# Fitting a Minibinder to the Sheet and Loop of Cas2

The surface covered by the binder lay on the CRISPR-associated endoribonuclease Cas2 from Eubacteriales. It comprised several β-strands and an adjoining loop, with hydrophobic side chains set among polar and charged ones. The binder was a 65-residue miniprotein. Nothing here was measured in a laboratory, and every structure and effect on binding was a computed prediction.

Target sequence: MHVLVIYDVSDNKKRRRIFRILNGCGTRVQESAFECIISEARISALERKLSALIDRTDSVRFYRLPVNARMSVYGDTTNEVFSSSSYVVI

Starting binder sequence: MKKYKFSPELQKQLESILSRAKVEGDTITFTVEYDGKPEPYSMPKNLSKTKALIYIAIAMAEAAQ

Predicted complex (target, then binder):
Amino acid sequence: MHVLVIYDVSDNKKRRRIFRILNGCGTRVQESAFECIISEARISALERKLSALIDRTDSVRFYRLPVNARMSVYGDTTNEVFSSSSYVVI
Amino acid sequence: MKKYKFSPELQKQLESILSRAKVEGDTITFTVEYDGKPEPYSMPKNLSKTKALIYIAIAMAEAAQ
């Protein structure tokens, strides 16, 4: 199962702890966002673990992604609507 | 630095949806089709590519619920 995990945690200590946990089971896709490819049982365990670490002012969101197995084919080429650079300037 | 990317299969799927998105006024609209049902979604203009793909991924998850 592909899951996108997005967290908004202001406390630096908690945020670093969440980062280390997620880095052990997924790959970073943004500053506070991870893609995890893990079983449903591991998702449930991760949900419980992260929920215990946050308070009412924090959030951790889990989005279960229907990758290819549940989506219709959509490959039509259209105009680009996104203009930001896709390379690093050094 | 190197840009963050989703896994190859998901990245391809997200970029395909982004390539069909349309600018409509102050928003960008796109369609997610799940189980044969197209659903319209929108996101703000002027997002980075990575953030735009995250918006689309969230819409995919919502369409599947």
């Amino acid at each position: 199962m592909h899951v996108l995990v997005i967290y908004d945690v202001s406390d630096n200590k908690k945020r670093r702890r969440i980062f280390r946990i997620l880095n052990g089971c997924g790959t970073r896709v943004q500053e506070s966002a991870f893609e995890c490819i893990i079983s449903e049982a591991r998702i449930s365990a991760l949900e419980r673990k992260l929920s215990a670490l946050i308070d009412r002012t924090d959030s951790v969101r889990f989005y279960r992604l229907p990758v290819n197995a549940r989506m219709s084919v959509y490959g039509d080429t259209t105009n680009e609507v996104f203009s930001s650079s896709s390379y690093v300037v050094i | 630095m190197k840009k963050y990317k989703f896994s190859p299969e998901l990245q391809k799927q997200l970029e395909s949806i982004l390539s069909r998105a349309k600018v409509e006024g102050d928003t960008i609209t796109f369609t997610v089709e799940y189980d044969g049902k197209p659903e319209p979604y929108s996101m703000p203009k002027n997002l980075s590519k990575t953030k735009a793909l995250i918006y689309i991924a969230i819409a995919m998850a919502e369409a599947a619920q």

At the outset, the binder's N-terminal loop lay along target Arg28, Val29 and Gln30 and hydrogen-bonded to target Glu35. Its first helix met target Leu65, Val67, Asn68 and Met71, while Tyr34, on its second strand, rested against target Pro66, Arg70 and Met71. Its second helix stretched from target Gln30 past Ile6 and Tyr63 to Pro66.

All swaps were made in the binder. Each trial was compared with the working design, meaning the best design found up to that point.

## Trial 1

Tyr4→Gly removed a ring from the N-terminal loop, where it had packed against target Arg28, Val29 and Gln30. It was paired with Tyr41→Phe, at a third-strand position with no lasting target contact.

The variant ranked higher and became the working design. The binder shifted, Gly4 only grazed target Arg28 and Val29, and Phe41 stayed off the interface. Glycine may have let the backbone settle more comfortably beside the target strand, although the two swaps were not separated.

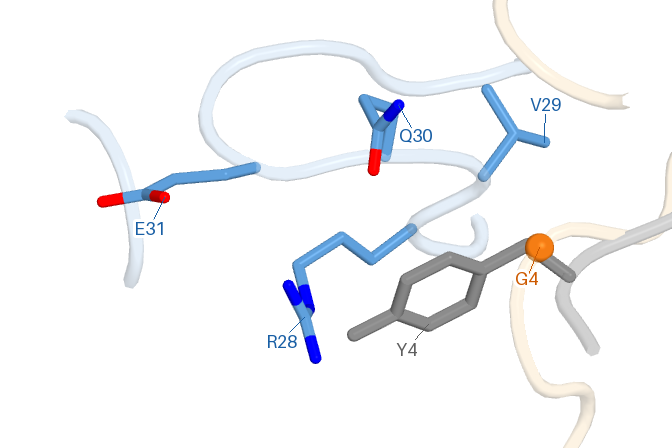
Tyr4→Gly beside target Arg28, Val29, Gln30 and Glu31, with the old side chain in gray, the new residue in orange and the target in blue. Here and below, any dashes link polar atoms that lie close in one sampled model; the text goes by what most predictions agree on, which may be fewer bonds.

## Trial 2

Pro40→Lys replaced a third-strand proline that had no steady contact with Cas2.

The ranking hardly moved, and the working design was retained. Despite a shift in pose, the lysine found no partner on the target, which probably explained why its charge mattered so little.

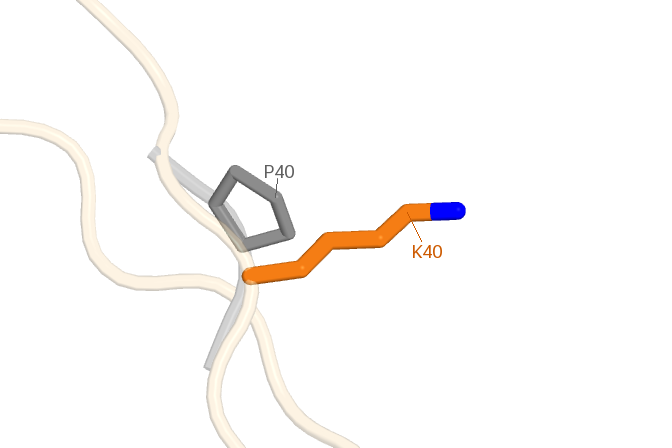
Pro40→Lys, with no target residue near enough to show.

## Trial 3

Lys3→Phe changed a loop residue with no regular target contact, Thr31→Val a second-strand residue that brushed target Val73, and Thr50→Ser a second-helix residue packed against target Gln30.

Together they were predicted to improve binding, and all three were carried forward. Phe3 lay against target Arg28, Val29, Gln30 and Glu31, Ser50 hydrogen-bonded to target Gln30, and Val31 had no steady contact. In the shifted pose, binder Glu9, Tyr34 and Ile54 gained packing on target Asn68, Arg70 and Leu4, respectively. Binder Leu10 and Ala57 lost their packing on target Leu65, as did Gln13 on target Val67.

An aromatic ring can cover the nonpolar stems of polar side chains, and a serine hydroxyl suits a glutamine amide. Either could have contributed, but neither was tested alone.

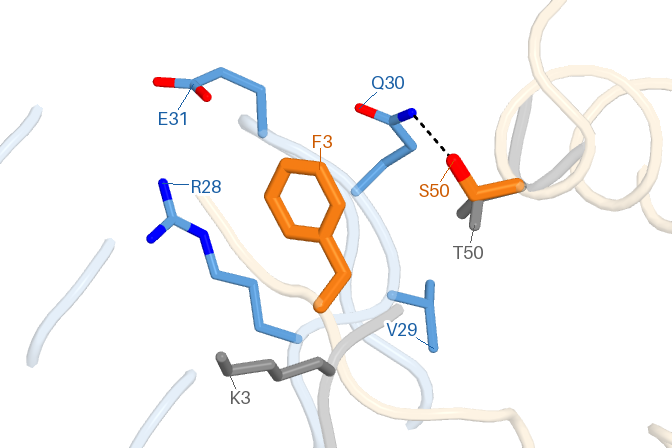
Lys3→Phe and Thr50→Ser near target Arg28, Val29, Gln30 and Glu31.

## Trial 4

Ile54→Val shortened a second-helix side chain that packed on target Leu4, Val29 and Gln30.

This design was superior by the score and took over as the working design. Of those partners, Val54 kept only Gln30. Binder Tyr34 exchanged packing on target Arg70 for Ala69, and binder Glu9 no longer packed on target Asn68. The gain thus came with less contact at the swapped position, suggesting that the smaller branched side chain let the helix sit more easily against the sheet.

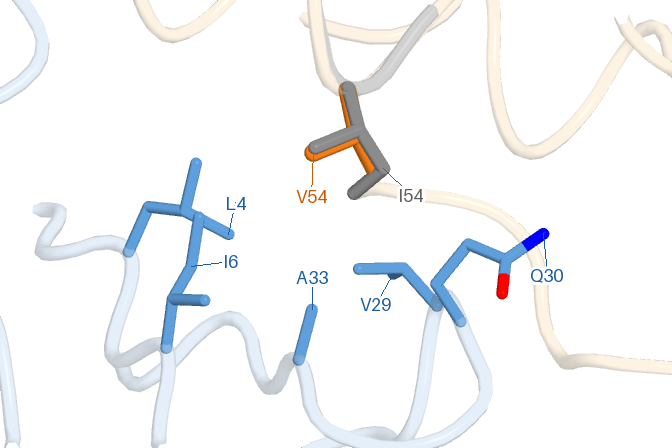
Ile54→Val among target Leu4, Ile6, Val29, Gln30 and Ala33.

## Trial 5

Glu9→Ser altered a first-helix residue in light contact with target Val67 and Asn68. Tyr34→His altered the ring resting on target Pro66 and Ala69.

The pair ranked far lower and was dropped. Neither new residue held a steady contact, and the binder moved, losing the hydrogen bond from its Ser7 to target His2 and the packing of its Glu33 on target Ser72. Tyrosine offers proline a broader, less polar face than histidine does, so position 34 was the likelier source of the loss.

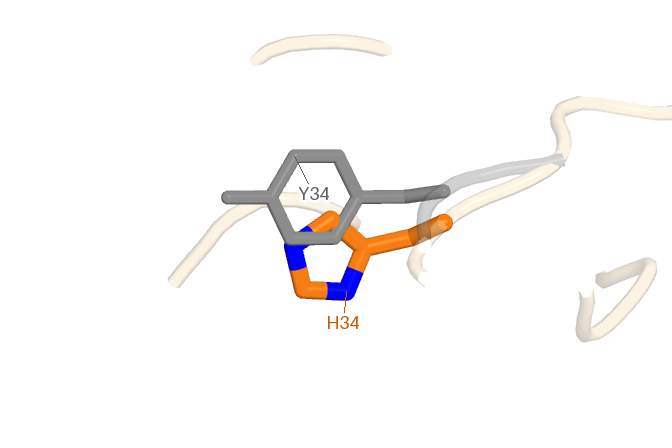
Tyr34→His, with no target residue within drawing distance.

## Trial 6

Pro40→Lys returned alongside Ser42→Ala. Both original residues sat on the third strand without steady target contacts.

Predicted binding was essentially unchanged, and neither swap was kept. The new residues also stayed clear of Cas2. Binder Tyr34 lost its packing on target Ala69, apparently a contact that could be spared.

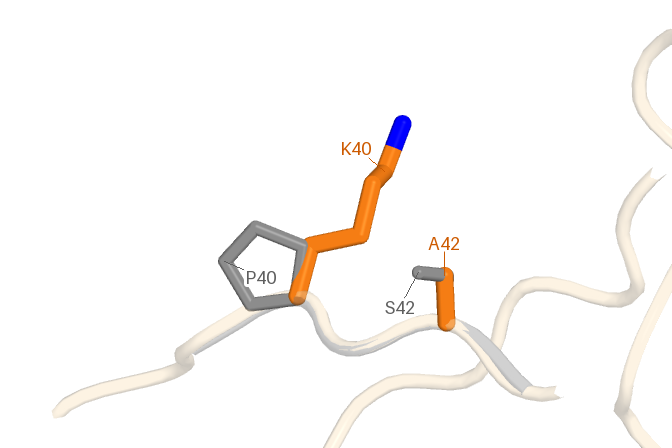
Pro40→Lys and Ser42→Ala, with no target residue close by.

## Trial 7

Met1→Asn changed the binder's first residue, which lightly touched target Arg28 and Glu31.

The variant ranked level with the working design, which stayed in place. Asn1 made no lasting contact, the pose shifted, and binder Glu33 came away from target Ser72. Both lost interactions seemed peripheral.

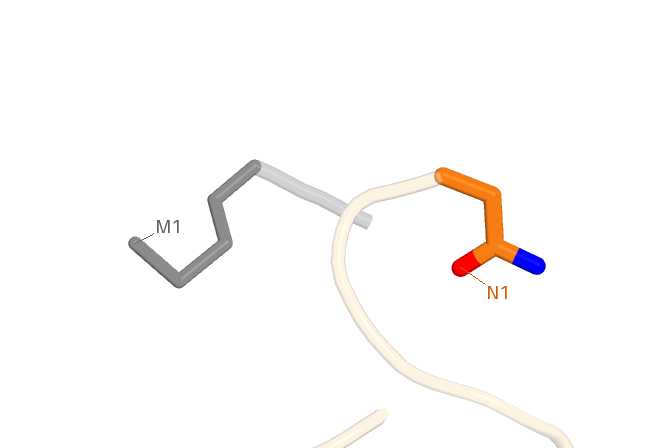
Met1→Asn, with no target residue near enough to appear.

## Trial 8

Lys22→Arg exchanged one positive side chain for another on the first strand, where the lysine had no steady target partner.

The score did not distinguish the designs, so lysine remained. Arginine gained no regular contact either, as might be expected of a conservative swap outside the interface.

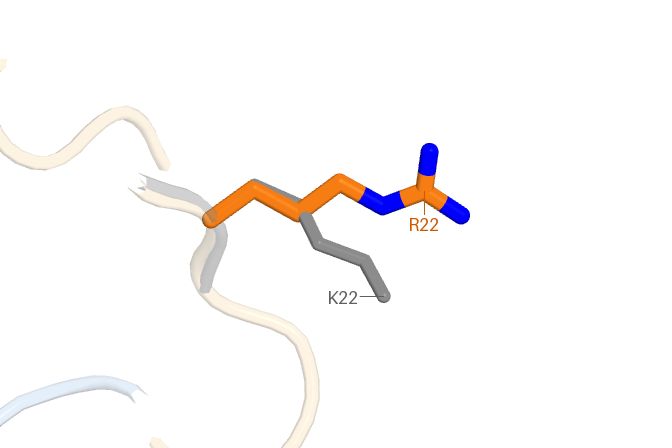
Lys22→Arg, with no target residue in range.

## Trial 9

Ala61→Leu enlarged a second-helix residue that packed on target Tyr63.

The swap was predicted to impair binding severely and was discarded. No reliable pose emerged, so the leucine's contacts could not be read. Alanine lets a helix approach an aromatic ring closely, and the position probably had too little room for leucine.

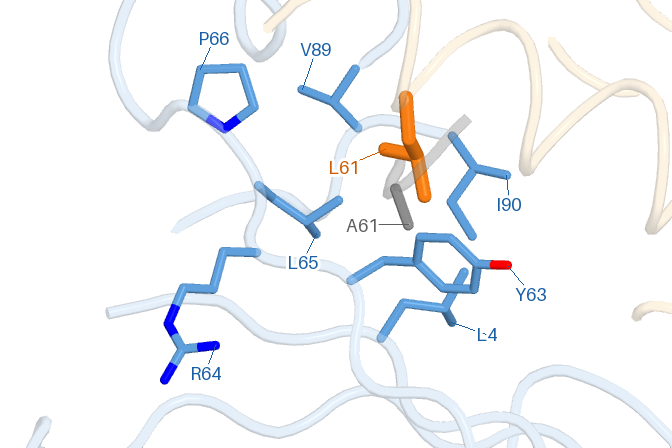
Ala61→Leu near target Leu4, Tyr63, Arg64, Leu65 and Pro66.

## Trial 10

Leu10→Ile changed the first-helix residue packed on target Val67, and Ala61→Ser changed the one on target Tyr63. Ser42→Ala, off the interface, accompanied them.

The combination was far inferior by the score and was not adopted. Its placement on Cas2 was uncertain. Ser42→Ala had been tolerated in trial 6, which directed suspicion to the other two. Isoleucine branches closer to the backbone than leucine, while serine might have placed an unpaired hydroxyl in a snug nonpolar contact.

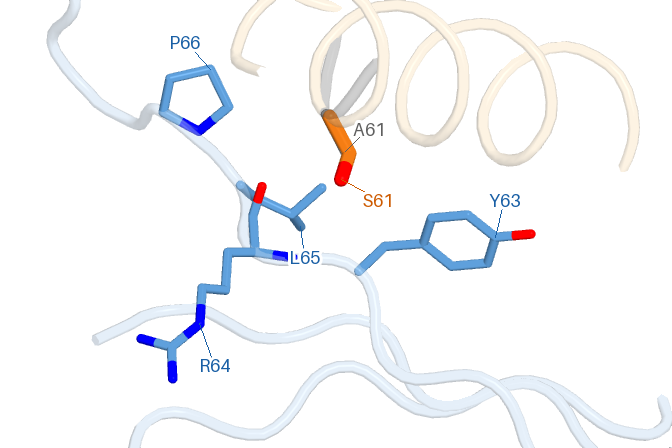
Ala61→Ser near target Tyr63, Arg64, Leu65 and Pro66.

## Trial 11

Ser16→Asp in the first helix and Val31→Glu in the second strand put negative charges at positions without steady target contacts. Lys51→Ala truncated a second-helix side chain packed on target Gln30.

This variant ranked much lower, and the working design stood. It yielded no trustworthy pose. Removing the lysine's long stem could have weakened the packing around target Gln30, but the acids could also have unsettled the binder's own fold.

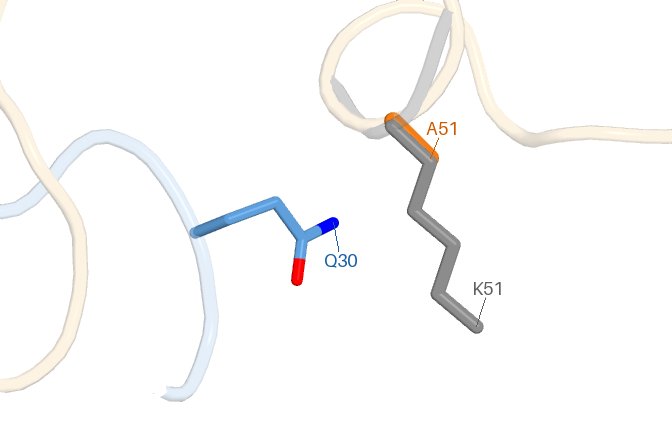
Lys51→Ala beside target Gln30.

## Trial 12

Thr29→Ile changed a second-strand residue with no regular target contact, while Lys51→Tyr put a ring in place of the lysine on target Gln30.

A large impairment of binding was predicted, and both swaps were set aside. The pose shifted, yet Tyr51 still packed on target Gln30 and Ile29 stayed off the interface. These contacts did not explain the loss.

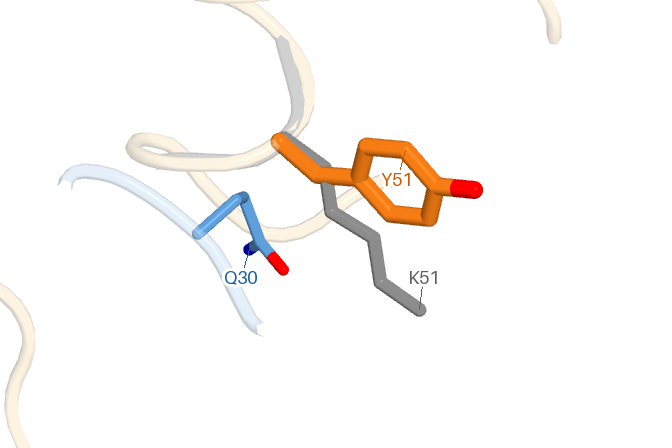
Lys51→Tyr beside target Gln30.

## Trial 13

Ala57→Val added bulk to a second-helix residue that only just reached target Leu4 and Leu65.

The design ranked far below the working design and was rejected. No dependable binding arrangement was found. The light contact had evidently not meant room to spare: valine may have crowded the target leucines, and its branched side chain is also less suited to a helix than alanine's.

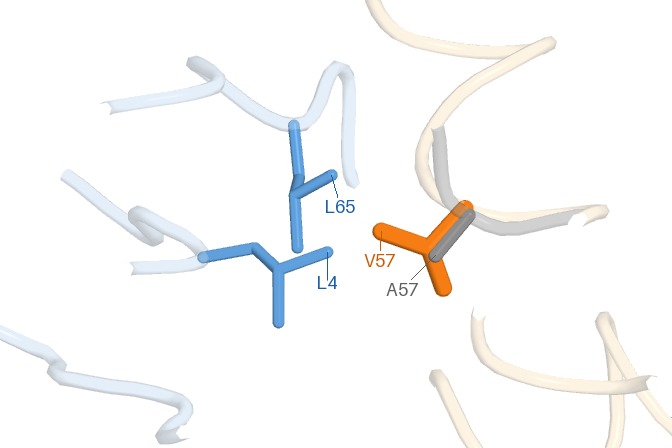
Ala57→Val near target Leu4 and Leu65.

## Trial 14

Leu10→Tyr enlarged the residue on target Val67. It came with Ile17→Leu in the first helix and Phe30→Met in the second strand, both at positions without steady target contacts.

By the score, the result was greatly inferior, and it was not kept. The complex could not be modelled with confidence. Tyrosine may have been too bulky beside target Val67, or the other two swaps may have disturbed the binder's internal packing.

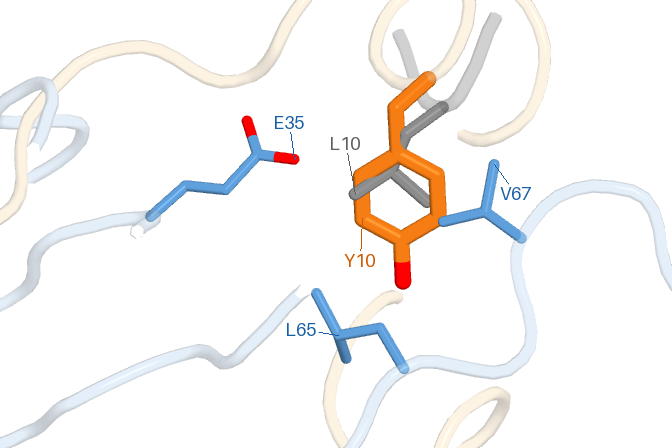
Leu10→Tyr near target Glu35, Leu65 and Val67.

## Trial 15

Arg20→Phe replaced a first-helix residue with no lasting target contact, and Met60→Phe replaced a second-helix residue packed on target Pro66.

The two rings were predicted to impair binding sharply, so neither went forward. In a shifted pose, Phe20 packed on target Val73, and Phe60 on target Pro66 and Met71. The added hydrophobic contact did not account for the decline. One possibility was that the rigid rings were accommodated at the expense of the overall fit.

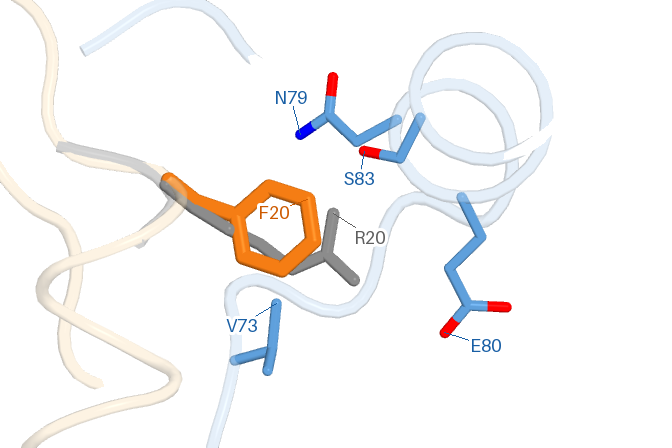
Arg20→Phe near target Val73, Asn79, Glu80 and Ser83.

## Trial 16

Pro40→Ser placed a small polar residue at the third-strand position where proline made no steady target contact.

It ranked about the same, leaving the working design unchanged. Ser40 did not engage Cas2. The pose moved, and binder Glu33 and Tyr34 lost their packing on target Ser72 and Ala69, respectively, again suggesting that these contacts were dispensable.

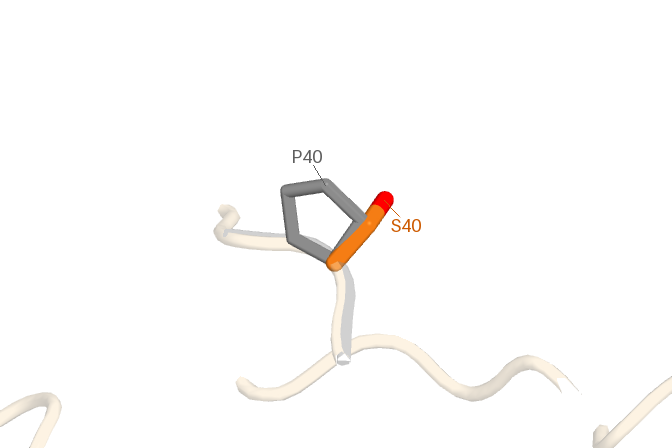
Pro40→Ser, with no target residue close enough to draw.

## Trial 17

Phe3→Lys, Gly4→Tyr and Ser50→Thr restored three starting residues. In the working design, Phe3 covered target Arg28 through Glu31, Gly4 shared a backbone-to-backbone hydrogen bond with target Arg28, and Ser50 hydrogen-bonded to target Gln30.

The reversion ranked far lower and was abandoned. It gave no credible pose. All three residues had met the same short stretch of Cas2, which supported their importance as a group without apportioning it among them.

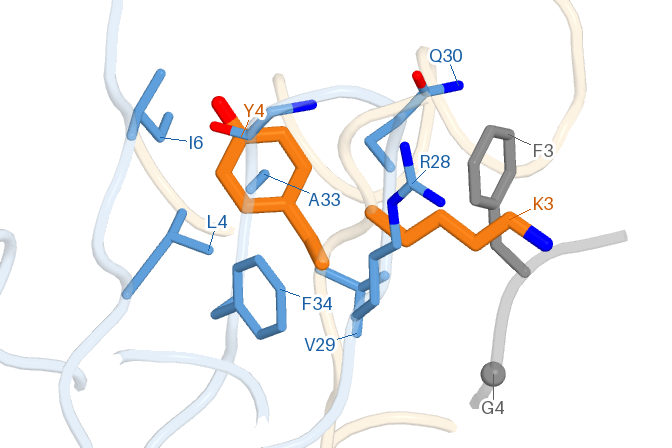
Phe3→Lys and Gly4→Tyr near target Arg28, Val29, Gln30, Ser32 and Ala33.

## Trial 18

Glu9→Val changed the residue brushing target Val67 and Asn68, Leu10→Ile the one packed on target Val67, and Ser42→Ala one without a steady contact.

Binding was predicted to be about as before, and the working design was retained. As the pose shifted, Val9 grazed target His2 and Val67, Ile10 packed on target His2 and Leu65, and Ala42 brushed target Ile90. Binder Phe6 also gained packing on target Leu65.

Because Leu10→Ile and Ser42→Ala were tolerated here, Ala61→Ser became the likeliest cause of the loss in trial 10. The dispensability of Glu9 similarly pointed toward Tyr34→His in trial 5. The differing combinations left both inferences tentative.

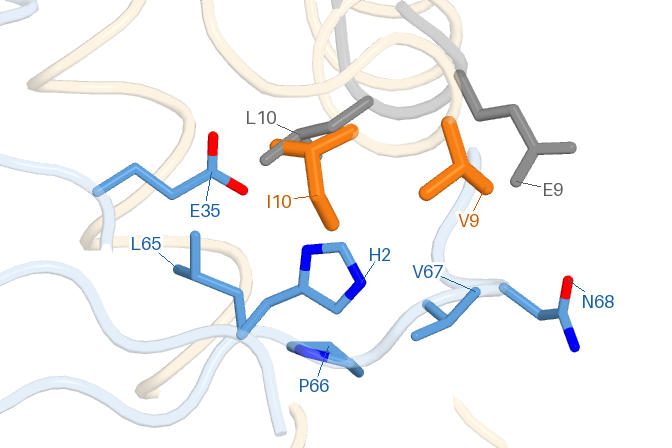
Leu10→Ile and Glu9→Val near target His2, Glu35, Leu65, Val67 and Asn68.

## Trial 19

Lys22→Arg and Pro40→Lys were combined with Glu62→Lys in the second helix. None of the original residues had a steady target contact.

The variant was neither superior nor inferior by the score and was not adopted. The new side chains found no regular partners, so the extra positive charge seemed to matter little at these sites.

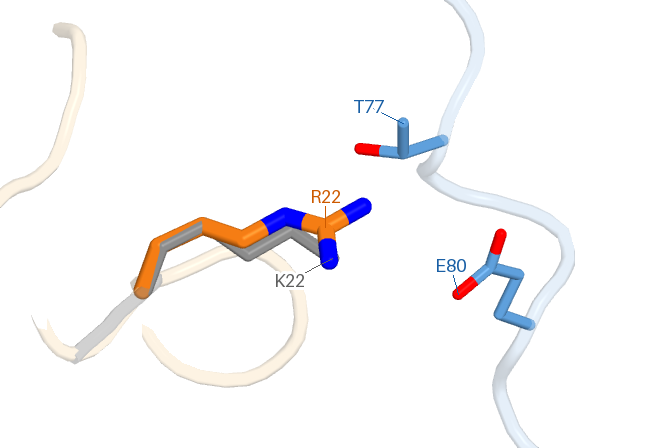
Lys22→Arg with target Thr77 and Glu80.

## The resulting design

The best design overall came from trial 4 and carried Lys3→Phe, Tyr4→Gly, Thr31→Val, Tyr41→Phe, Thr50→Ser and Ile54→Val. It ranked far higher than the start, and its interface was predicted with confidence.

Final binder sequence: MKFGKFSPELQKQLESILSRAKVEGDTITFVVEYDGKPEPFSMPKNLSKSKALVYIAIAMAEAAQ

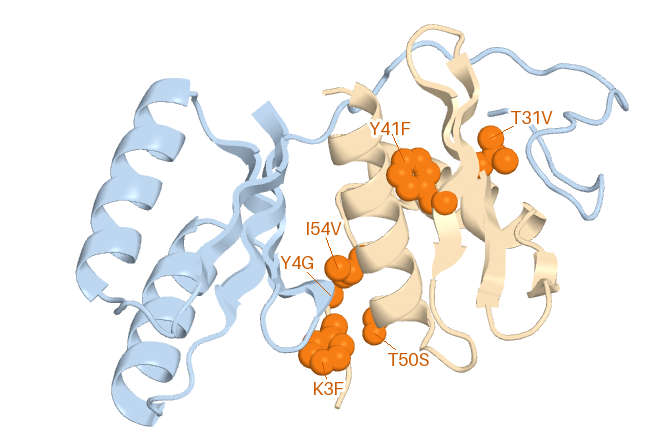
The final complex, with the target in pale blue, the binder in pale orange and side chains that differ from the start as orange spheres.

## What Cas2 wants from a binder

Along target Arg28 to Glu31, the predictions favored an aromatic ring at binder position 3 and glycine at position 4, whose backbone paired with Arg28. Around target Gln30, they favored a small hydrogen-bonding residue at 50 and valine over isoleucine at 54, while both variants that replaced Lys51 fared badly. Of the adopted swaps, only Ile54→Val was isolated.

Against the target's sheet and loop, the preferred binder residues were alanine at 57 and 61, an aliphatic side chain at 10, and probably tyrosine at 34 and methionine at 60, both on target Pro66. Several binder residues supported the modelled interface but were never varied: Phe6 on target Val29 and Glu35, Ser7 hydrogen-bonded to target His2 and Glu35, Ile58 on target Ile6 and Tyr63, and Ala64 on target Pro66.

The predictions argued most clearly against extra bulk at binder positions 57 and 61, and less firmly against a polar residue at 61 or new aromatic rings at 10, 20 and 60. The swaps tried at 1, 22, 40, 42 and 62 appeared to matter little. Overall, they favored a closely seated second helix with small side chains facing the sheet, flanked by aromatic residues on the target's Arg28 strand and Pro66 loop.